How does a binder grip a surface that is largely greasy but edged with charges and exposed backbone? That is the problem posed by this site on an XRE family transcriptional regulator from Comamonas terrigena. Its helices present leucine, valine, methionine and aromatic side chains beside polar loops, and covering the nonpolar parts risks burying polar groups without a partner.

Target sequence: MAAVPKVKPNPEVVLSKATLNAAMQLGLNNAELAKVLGISEPSISRIASGSRHIDPHSREGQTALILVRIFRALDLLVGGDSSARNAWMTSHNKVIASVPKAAIQTVPGLVHTIDYLDGMKGAA

Starting nanobody: QVKLQQSGGGLVQPGGSLRLSCAASESISSIDAMGWYRQAPGNQRELVATILSGGTISYADSVKGRFTISRDNAKNTVYLQMNNLEPGDTAVYYCNLRRVRGIGTAEDYWGQGTQVTVSS

Structure prediction before any mutation:
């Protein structure tokens, strides 16, 4: 045998899978995910196929980590309910002053969204 | 600890209405998510309606247009108005308040449950 399959996880593969799952659960299509990460739609397709991975130390890797955190924080809020998660993403949010799905497609909006979700324990 | 006292259930004919109430022992103005769940015999507990921080309201598809969740912060009470009830709505209904406590943790407070039975 010329090669042995890779069986241990590596950070790029782990982040790539987590990012794709978060995008799917948040209702982002490839064009929207591309805007979140600041990369092209063909790059999203290559990540989805496994022919490219997201480097956690890159700019797109840092935004991907934030997107995964947004999904995890939101999923905690909604107790795992997909309908409530999707409603939150697509409805105007009074605190964010925007629709979260649109807001996260810009860097300021992405950061504002995670800051809001991270600060919920102290929000009043 | 937030304590929840539910009321308003009972037996009703199909097409009828009920209003469920859930009174909290503390202010609900700082609660991150509040909602109603139901569990029919042999089924898993399912979310019926929720109000999320930021103002988002969500309903299960099976109750959209028939059920309305609301809250009265002055009375620390969450309501579920159930109209045009069907036999499939028969279940024990639980209110839930959720407070997010830092990253990765949430505190859930549950009411005692109230039976709703829709039968002719």

Residues are numbered sequentially along each chain, with no antibody scheme. All structures and outcomes here are model predictions, untested by experiment. Every step mutates the running best and is compared with it.

## Step 1: Position 58

The binder's S58, in CDR2, rests against the target's A84. What does the aromatic ring of S58Y do here?

Result: Predicted binding is improved, and this becomes the running best. Y58 spreads across target S83, A84 and A87, and binder S53 gains a backbone hydrogen bond to target W88, although binder A106 leaves target L76. Small helix side chains probably leave a shelf that a flat ring can cover.

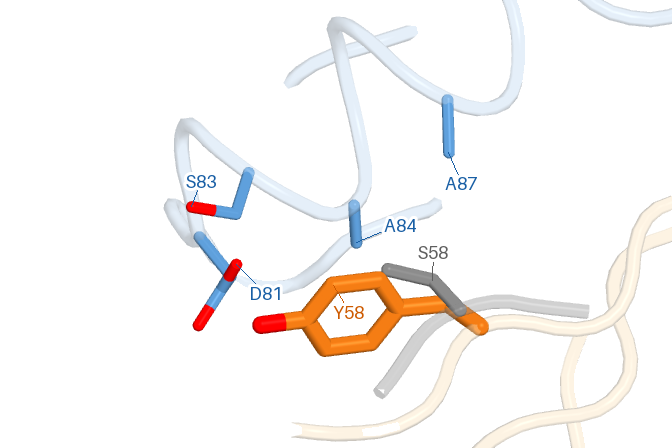
S58Y beside target S83, A84 and A87, with the old side chain gray, the new one orange and target residues blue. In every panel, a dashed line is a polar contact in that particular model; the text counts only contacts that most of the models share.

## Step 2: Position 32

In CDR1, D32 lies against the target's M120. How does D32H fare, trading the acid for an imidazole?

Result: Predicted binding is essentially unchanged, so D32 stays. H32 keeps the contact and hydrogen-bonds to the M120 backbone, while target L76 exchanges binder V100 for A106. The new bond may only repay the cost of shedding water.

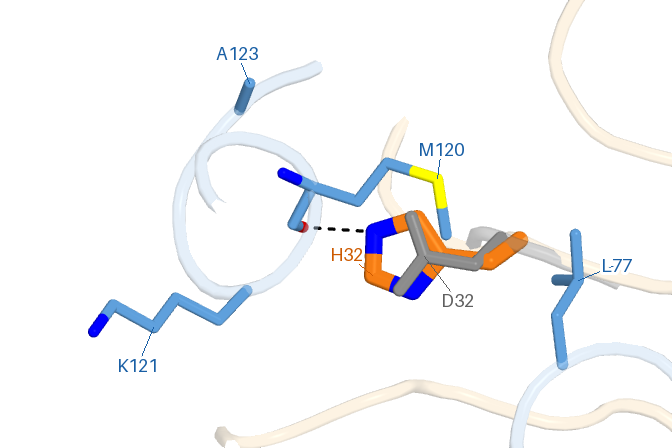
D32H with target L77, M120 and K121.

## Step 3: Position 54

G54 in CDR2 makes backbone hydrogen bonds to the target's K94 backbone and to its Y116. What follows when G54N adds a side chain?

Result: The mutation is predicted to destabilize the complex severely and is dropped. No reliable binding arrangement emerges. Glycine probably permits a close approach, or a backbone shape, that asparagine cannot match here.

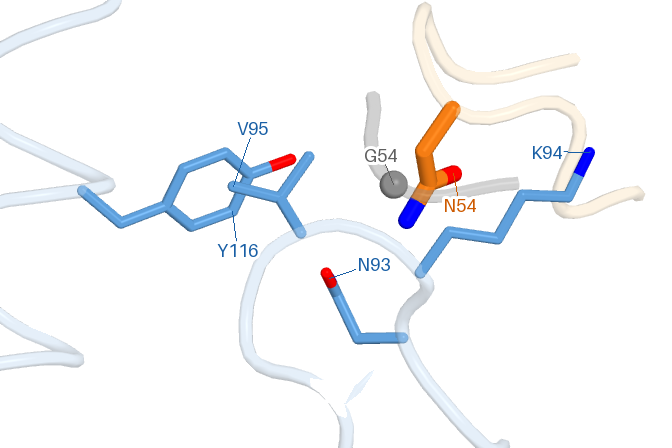
G54N, laid onto the earlier design's pose, near target K94, V95 and Y116.

## Step 4: Position 56

T56, also in CDR2, touches the target's A87 and W88. What happens with the larger T56Y?

Result: Predicted binding is reduced, and T56 stays. Y56 hydrogen-bonds to the backbone of both residues, but binder L52 shifts from target V78 and W88 to M120, which binder D32 no longer touches. The ring seems to buy its bonds by disturbing the neighbors' packing.

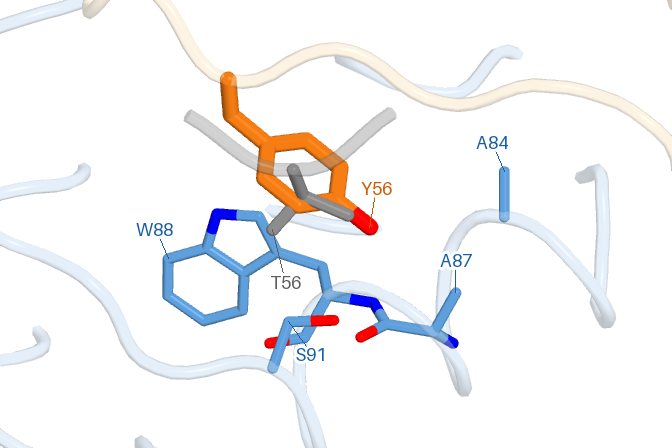
T56Y with target A87, W88 and S91.

## Step 5: Positions 98 and 104

In CDR3, R98 leans on the target's L77 and hydrogen-bonds to its backbone, while G104 grazes target L76. What do R98H and G104L do together?

Result: Predicted binding is greatly reduced, with no dependable model of the complex, and neither is kept. Histidine may be too short to reach the L77 backbone, but the leucine could also contribute.

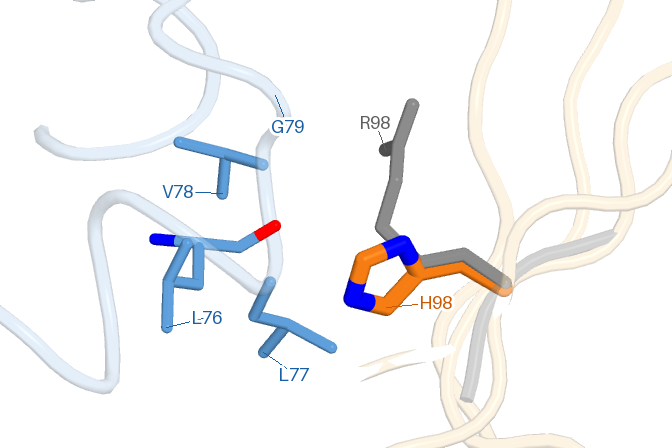
R98H, laid onto the earlier design's pose, near target L76, L77 and V78.

## Step 6: Position 100

V100 in CDR3 contacts the target's L76, L77 and K121. With leucines and a lysine nearby, how does V100D fare?

Result: A large destabilization of the complex is predicted, so V100 stays. The nanobody docks differently, and D100 touches only L76. Stripping water from a carboxylate among leucines likely costs more than the lysine could return.

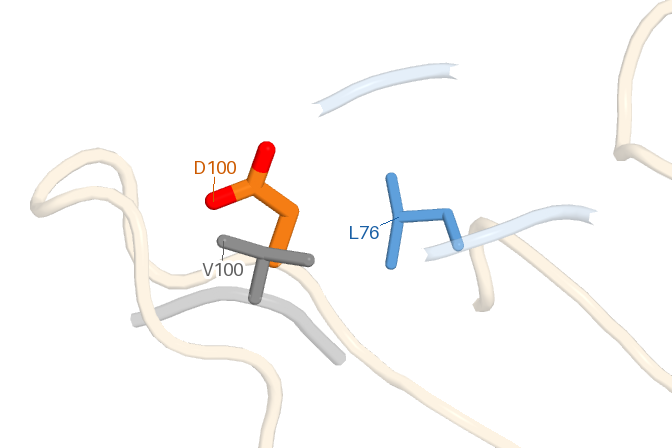
V100D near target L76, with the old binder laid onto the new pose.

## Step 7: Positions 56 and 103

Binder T56 sits against target A87 and W88, and I103 in CDR3 skims target K121. What comes of T56M with I103P?

Result: The pair is predicted to destabilize the complex strongly and is set aside. M56 retains only W88, and P103 still skims K121. Binder D32, L52 and S53 lose links to target M120, V78 and W88, respectively. The losses partly echo step 4, suggesting crowding at 56, though proline may also distort CDR3.

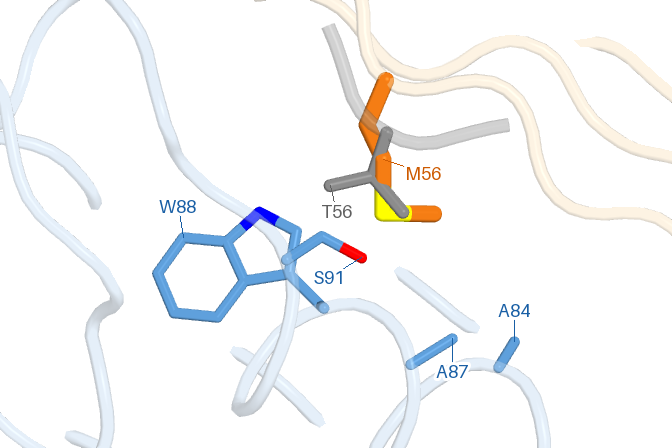
T56M with target A84, A87 and W88.

## Step 8: Position 58

Binder Y58 covers the target's S83, A84 and A87. How does the aliphatic Y58L compare?

Result: Predicted binding is sharply reduced, so tyrosine remains. L58 reaches S83 and A84 but misses A87, and the binder's framework L47 parts from target D81. Greasiness alone seems insufficient, and the ring's length and flatness probably matter.

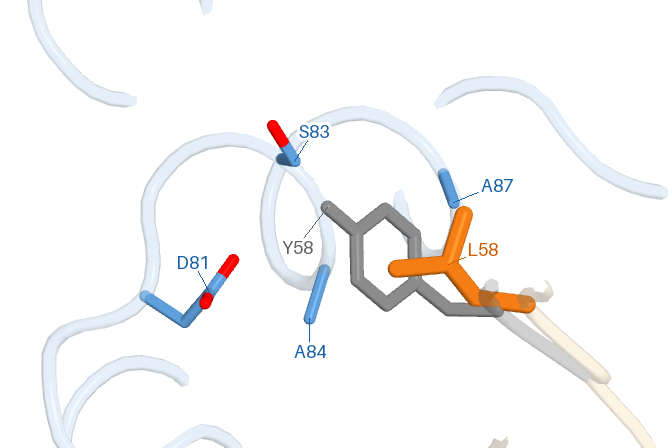
Y58L with target D81, S83, A84 and A87.

## Step 9: Positions 104 and 105

G104 and T105 in CDR3 both just brush the target's L76. What is the effect of G104S with T105S?

Result: Together they are predicted to stabilize the complex, and both join the running best. The serines still hardly touch L76, but binder I103 now meets target A73 and D118, and binder R99 meets target G122. The loop probably settles differently, though neither mutation can be credited alone.

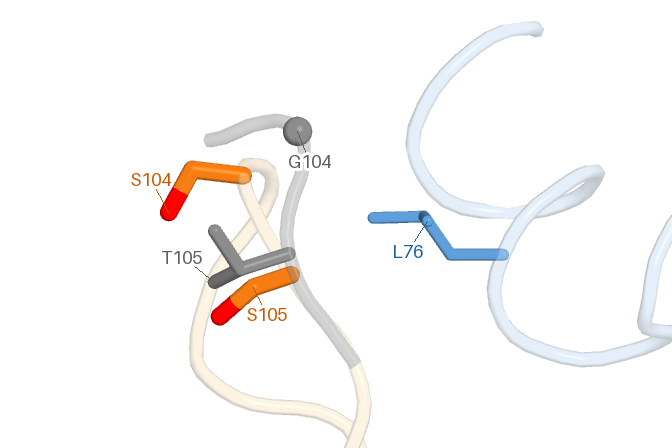
G104S and T105S near target L76.

## Step 10: Position 32

The binder's D32 still rests on target M120. What does the broad indole of D32W do there?

Result: Predicted binding is reduced, and D32 is retained. W32 leaves M120 and only grazes target L77. Binder S53 and R99 lose target M120 and G122, respectively, and R98 loses its hydrogen bond to L77. Since histidine was tolerated, tryptophan is probably too bulky.

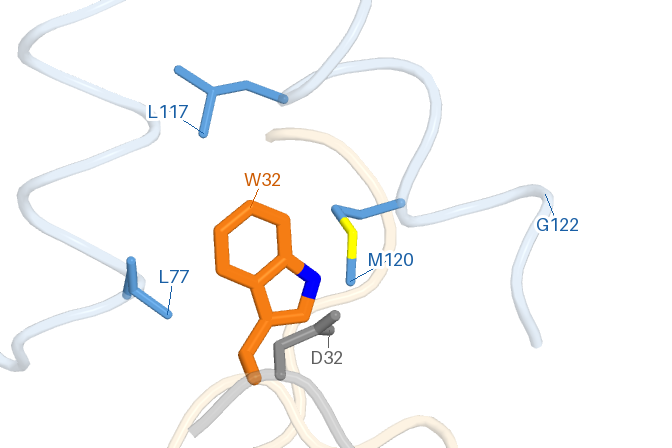
D32W with target L77, L117 and M120.

## Step 11: Position 33

A33 in CDR1 makes only glancing contact with the target's L77. What happens when A33G removes its methyl group?

Result: This is predicted to destabilize the complex, so alanine stays. G33 remains near L77, but binder S53 loses its hydrogen bond to target W88, and binder T56 and R99 lose target S91 and G122. The local contact explains little, though glycine may loosen the support for neighboring loops.

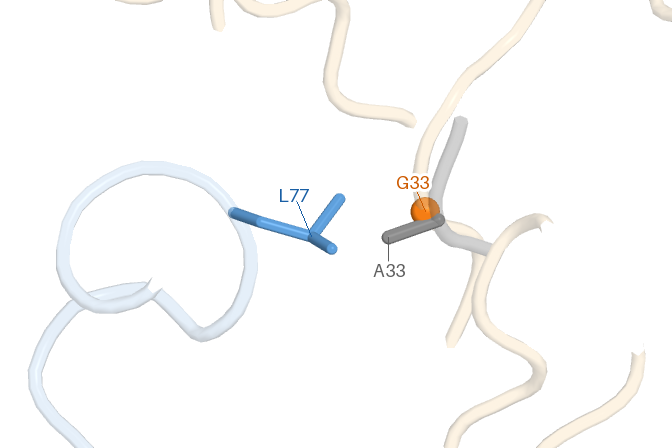
A33G beside target L77.

## Step 12: Positions 33 and 102

Binder A33 brushes target L77, while G102 in CDR3 shares a backbone-to-backbone hydrogen bond with target M120. How do A33T and G102H fare?

Result: Predicted binding is much reduced, and both are discarded. T33 hydrogen-bonds to the L77 backbone, but H102 gives up the M120 bond and merely skims target L76 and K121. Binder D32, T56 and R99 also lose contacts. Replacing glycine may disrupt the CDR3 turn, although threonine's share is unknown.

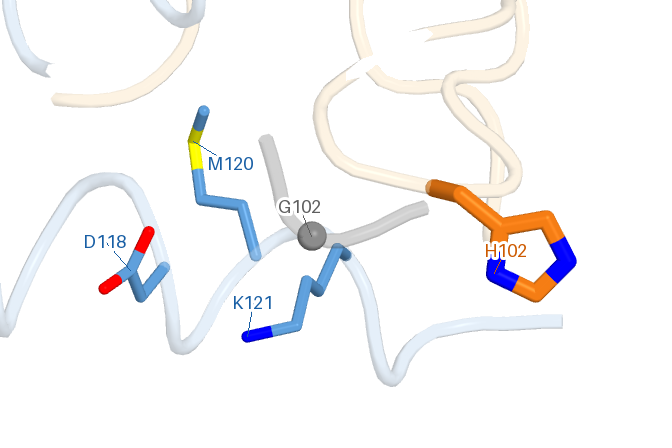
G102H with target D118, M120 and K121.

## Step 13: Position 98

Binder R98 holds target L77 through packing and a hydrogen bond to its backbone. What does R98P do?

Result: Severe destabilization of the complex is predicted, and R98 stays. The variant has no convincing placement on the target. Proline cannot donate that bond and may also deform the base of CDR3. Both this and step 5 fit a need for arginine's reach.

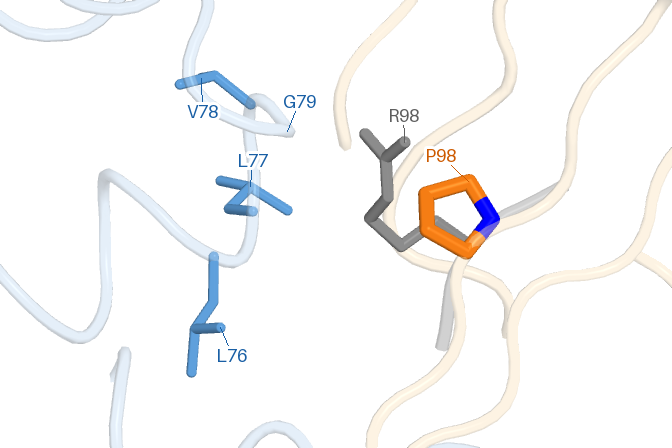
R98P, laid onto the earlier design's pose, near target L76, L77 and V78.

## Step 14: Position 100

In the running best, V100 contacts the target's L77. What changes with the extra carbon of V100L?

Result: Predicted binding is improved, making this the running best. L100 reaches target L76, L77 and M120, and binder A33 closes onto L77. Leucine likely fills this nonpolar patch more fully, consistent with aspartate's poor showing.

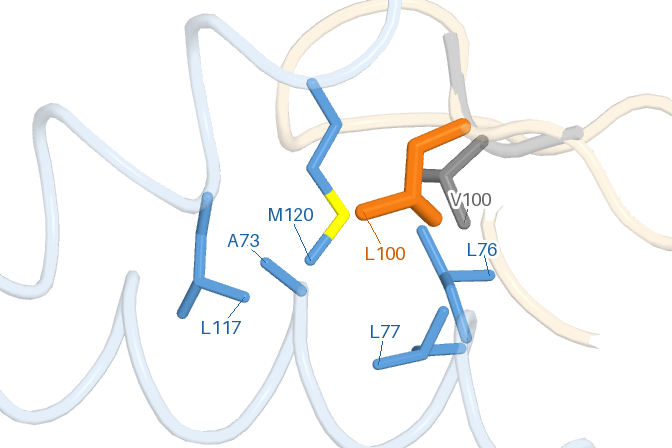
V100L with target L76, L77 and M120.

## Step 15: Positions 58 and 105

Binder Y58 spans target S83, A84 and A87, and S105 lightly touches target L76. What do Y58W and S105K bring?

Result: With this pair, predicted binding is reduced, and neither is carried forward. W58 keeps tyrosine's contacts and hydrogen-bonds to S83, K105 stays peripheral, and binder L52 gains target L77. These contacts do not explain the decline, and either mutation could be responsible.

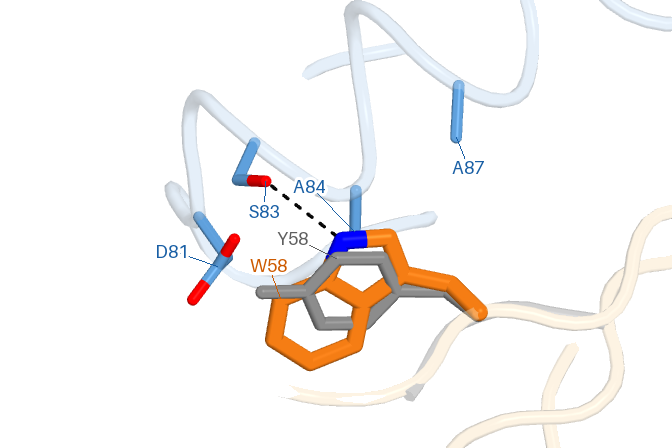
Y58W with target S83, A84 and A87.

## What this target wants

The best design overall comes from step 14 and carries S58Y, V100L, G104S and T105S. Its predicted binding is greatly improved over the start, and its interface is modelled with confidence.

Final nanobody: QVKLQQSGGGLVQPGGSLRLSCAASESISSIDAMGWYRQAPGNQRELVATILSGGTIYYADSVKGRFTISRDNAKNTVYLQMNNLEPGDTAVYYCNLRRLRGISSAEDYWGQGTQVTVSS

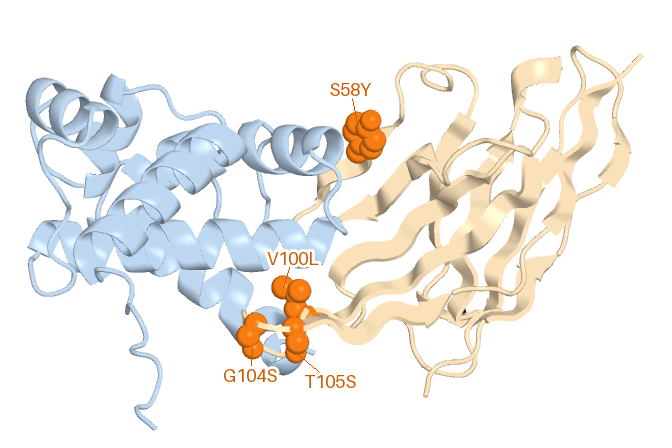
The final complex, with the target pale blue, the binder pale orange and side chains that differ from the start as orange spheres.

In CDR2, the predictions favor tyrosine at 58 over the target's S83, A84 and A87, compact threonine at 56, and glycine at 54 against target K94 and Y116. Binder L52 and S53, never varied, add packing and hydrogen bonds around target W88.

In CDR3, they favor arginine at 98 to reach the target's L77 backbone and leucine at 100 to cover target L76, L77 and M120. Serines at 104 and 105 are favored as a pair, with binder I103 lying against the target's helices. CDR1 is best left with alanine at 33 and aspartate or histidine at 32.

The predictions argue against an acid at 100, proline at 98, leucine at 58, glycine at 33, bulky side chains at 32 or 56, and replacing G54 or, less certainly, G102. They favor fuller nonpolar contact that preserves the existing backbone hydrogen bonds, since an added hydrogen bond does not by itself improve predicted binding.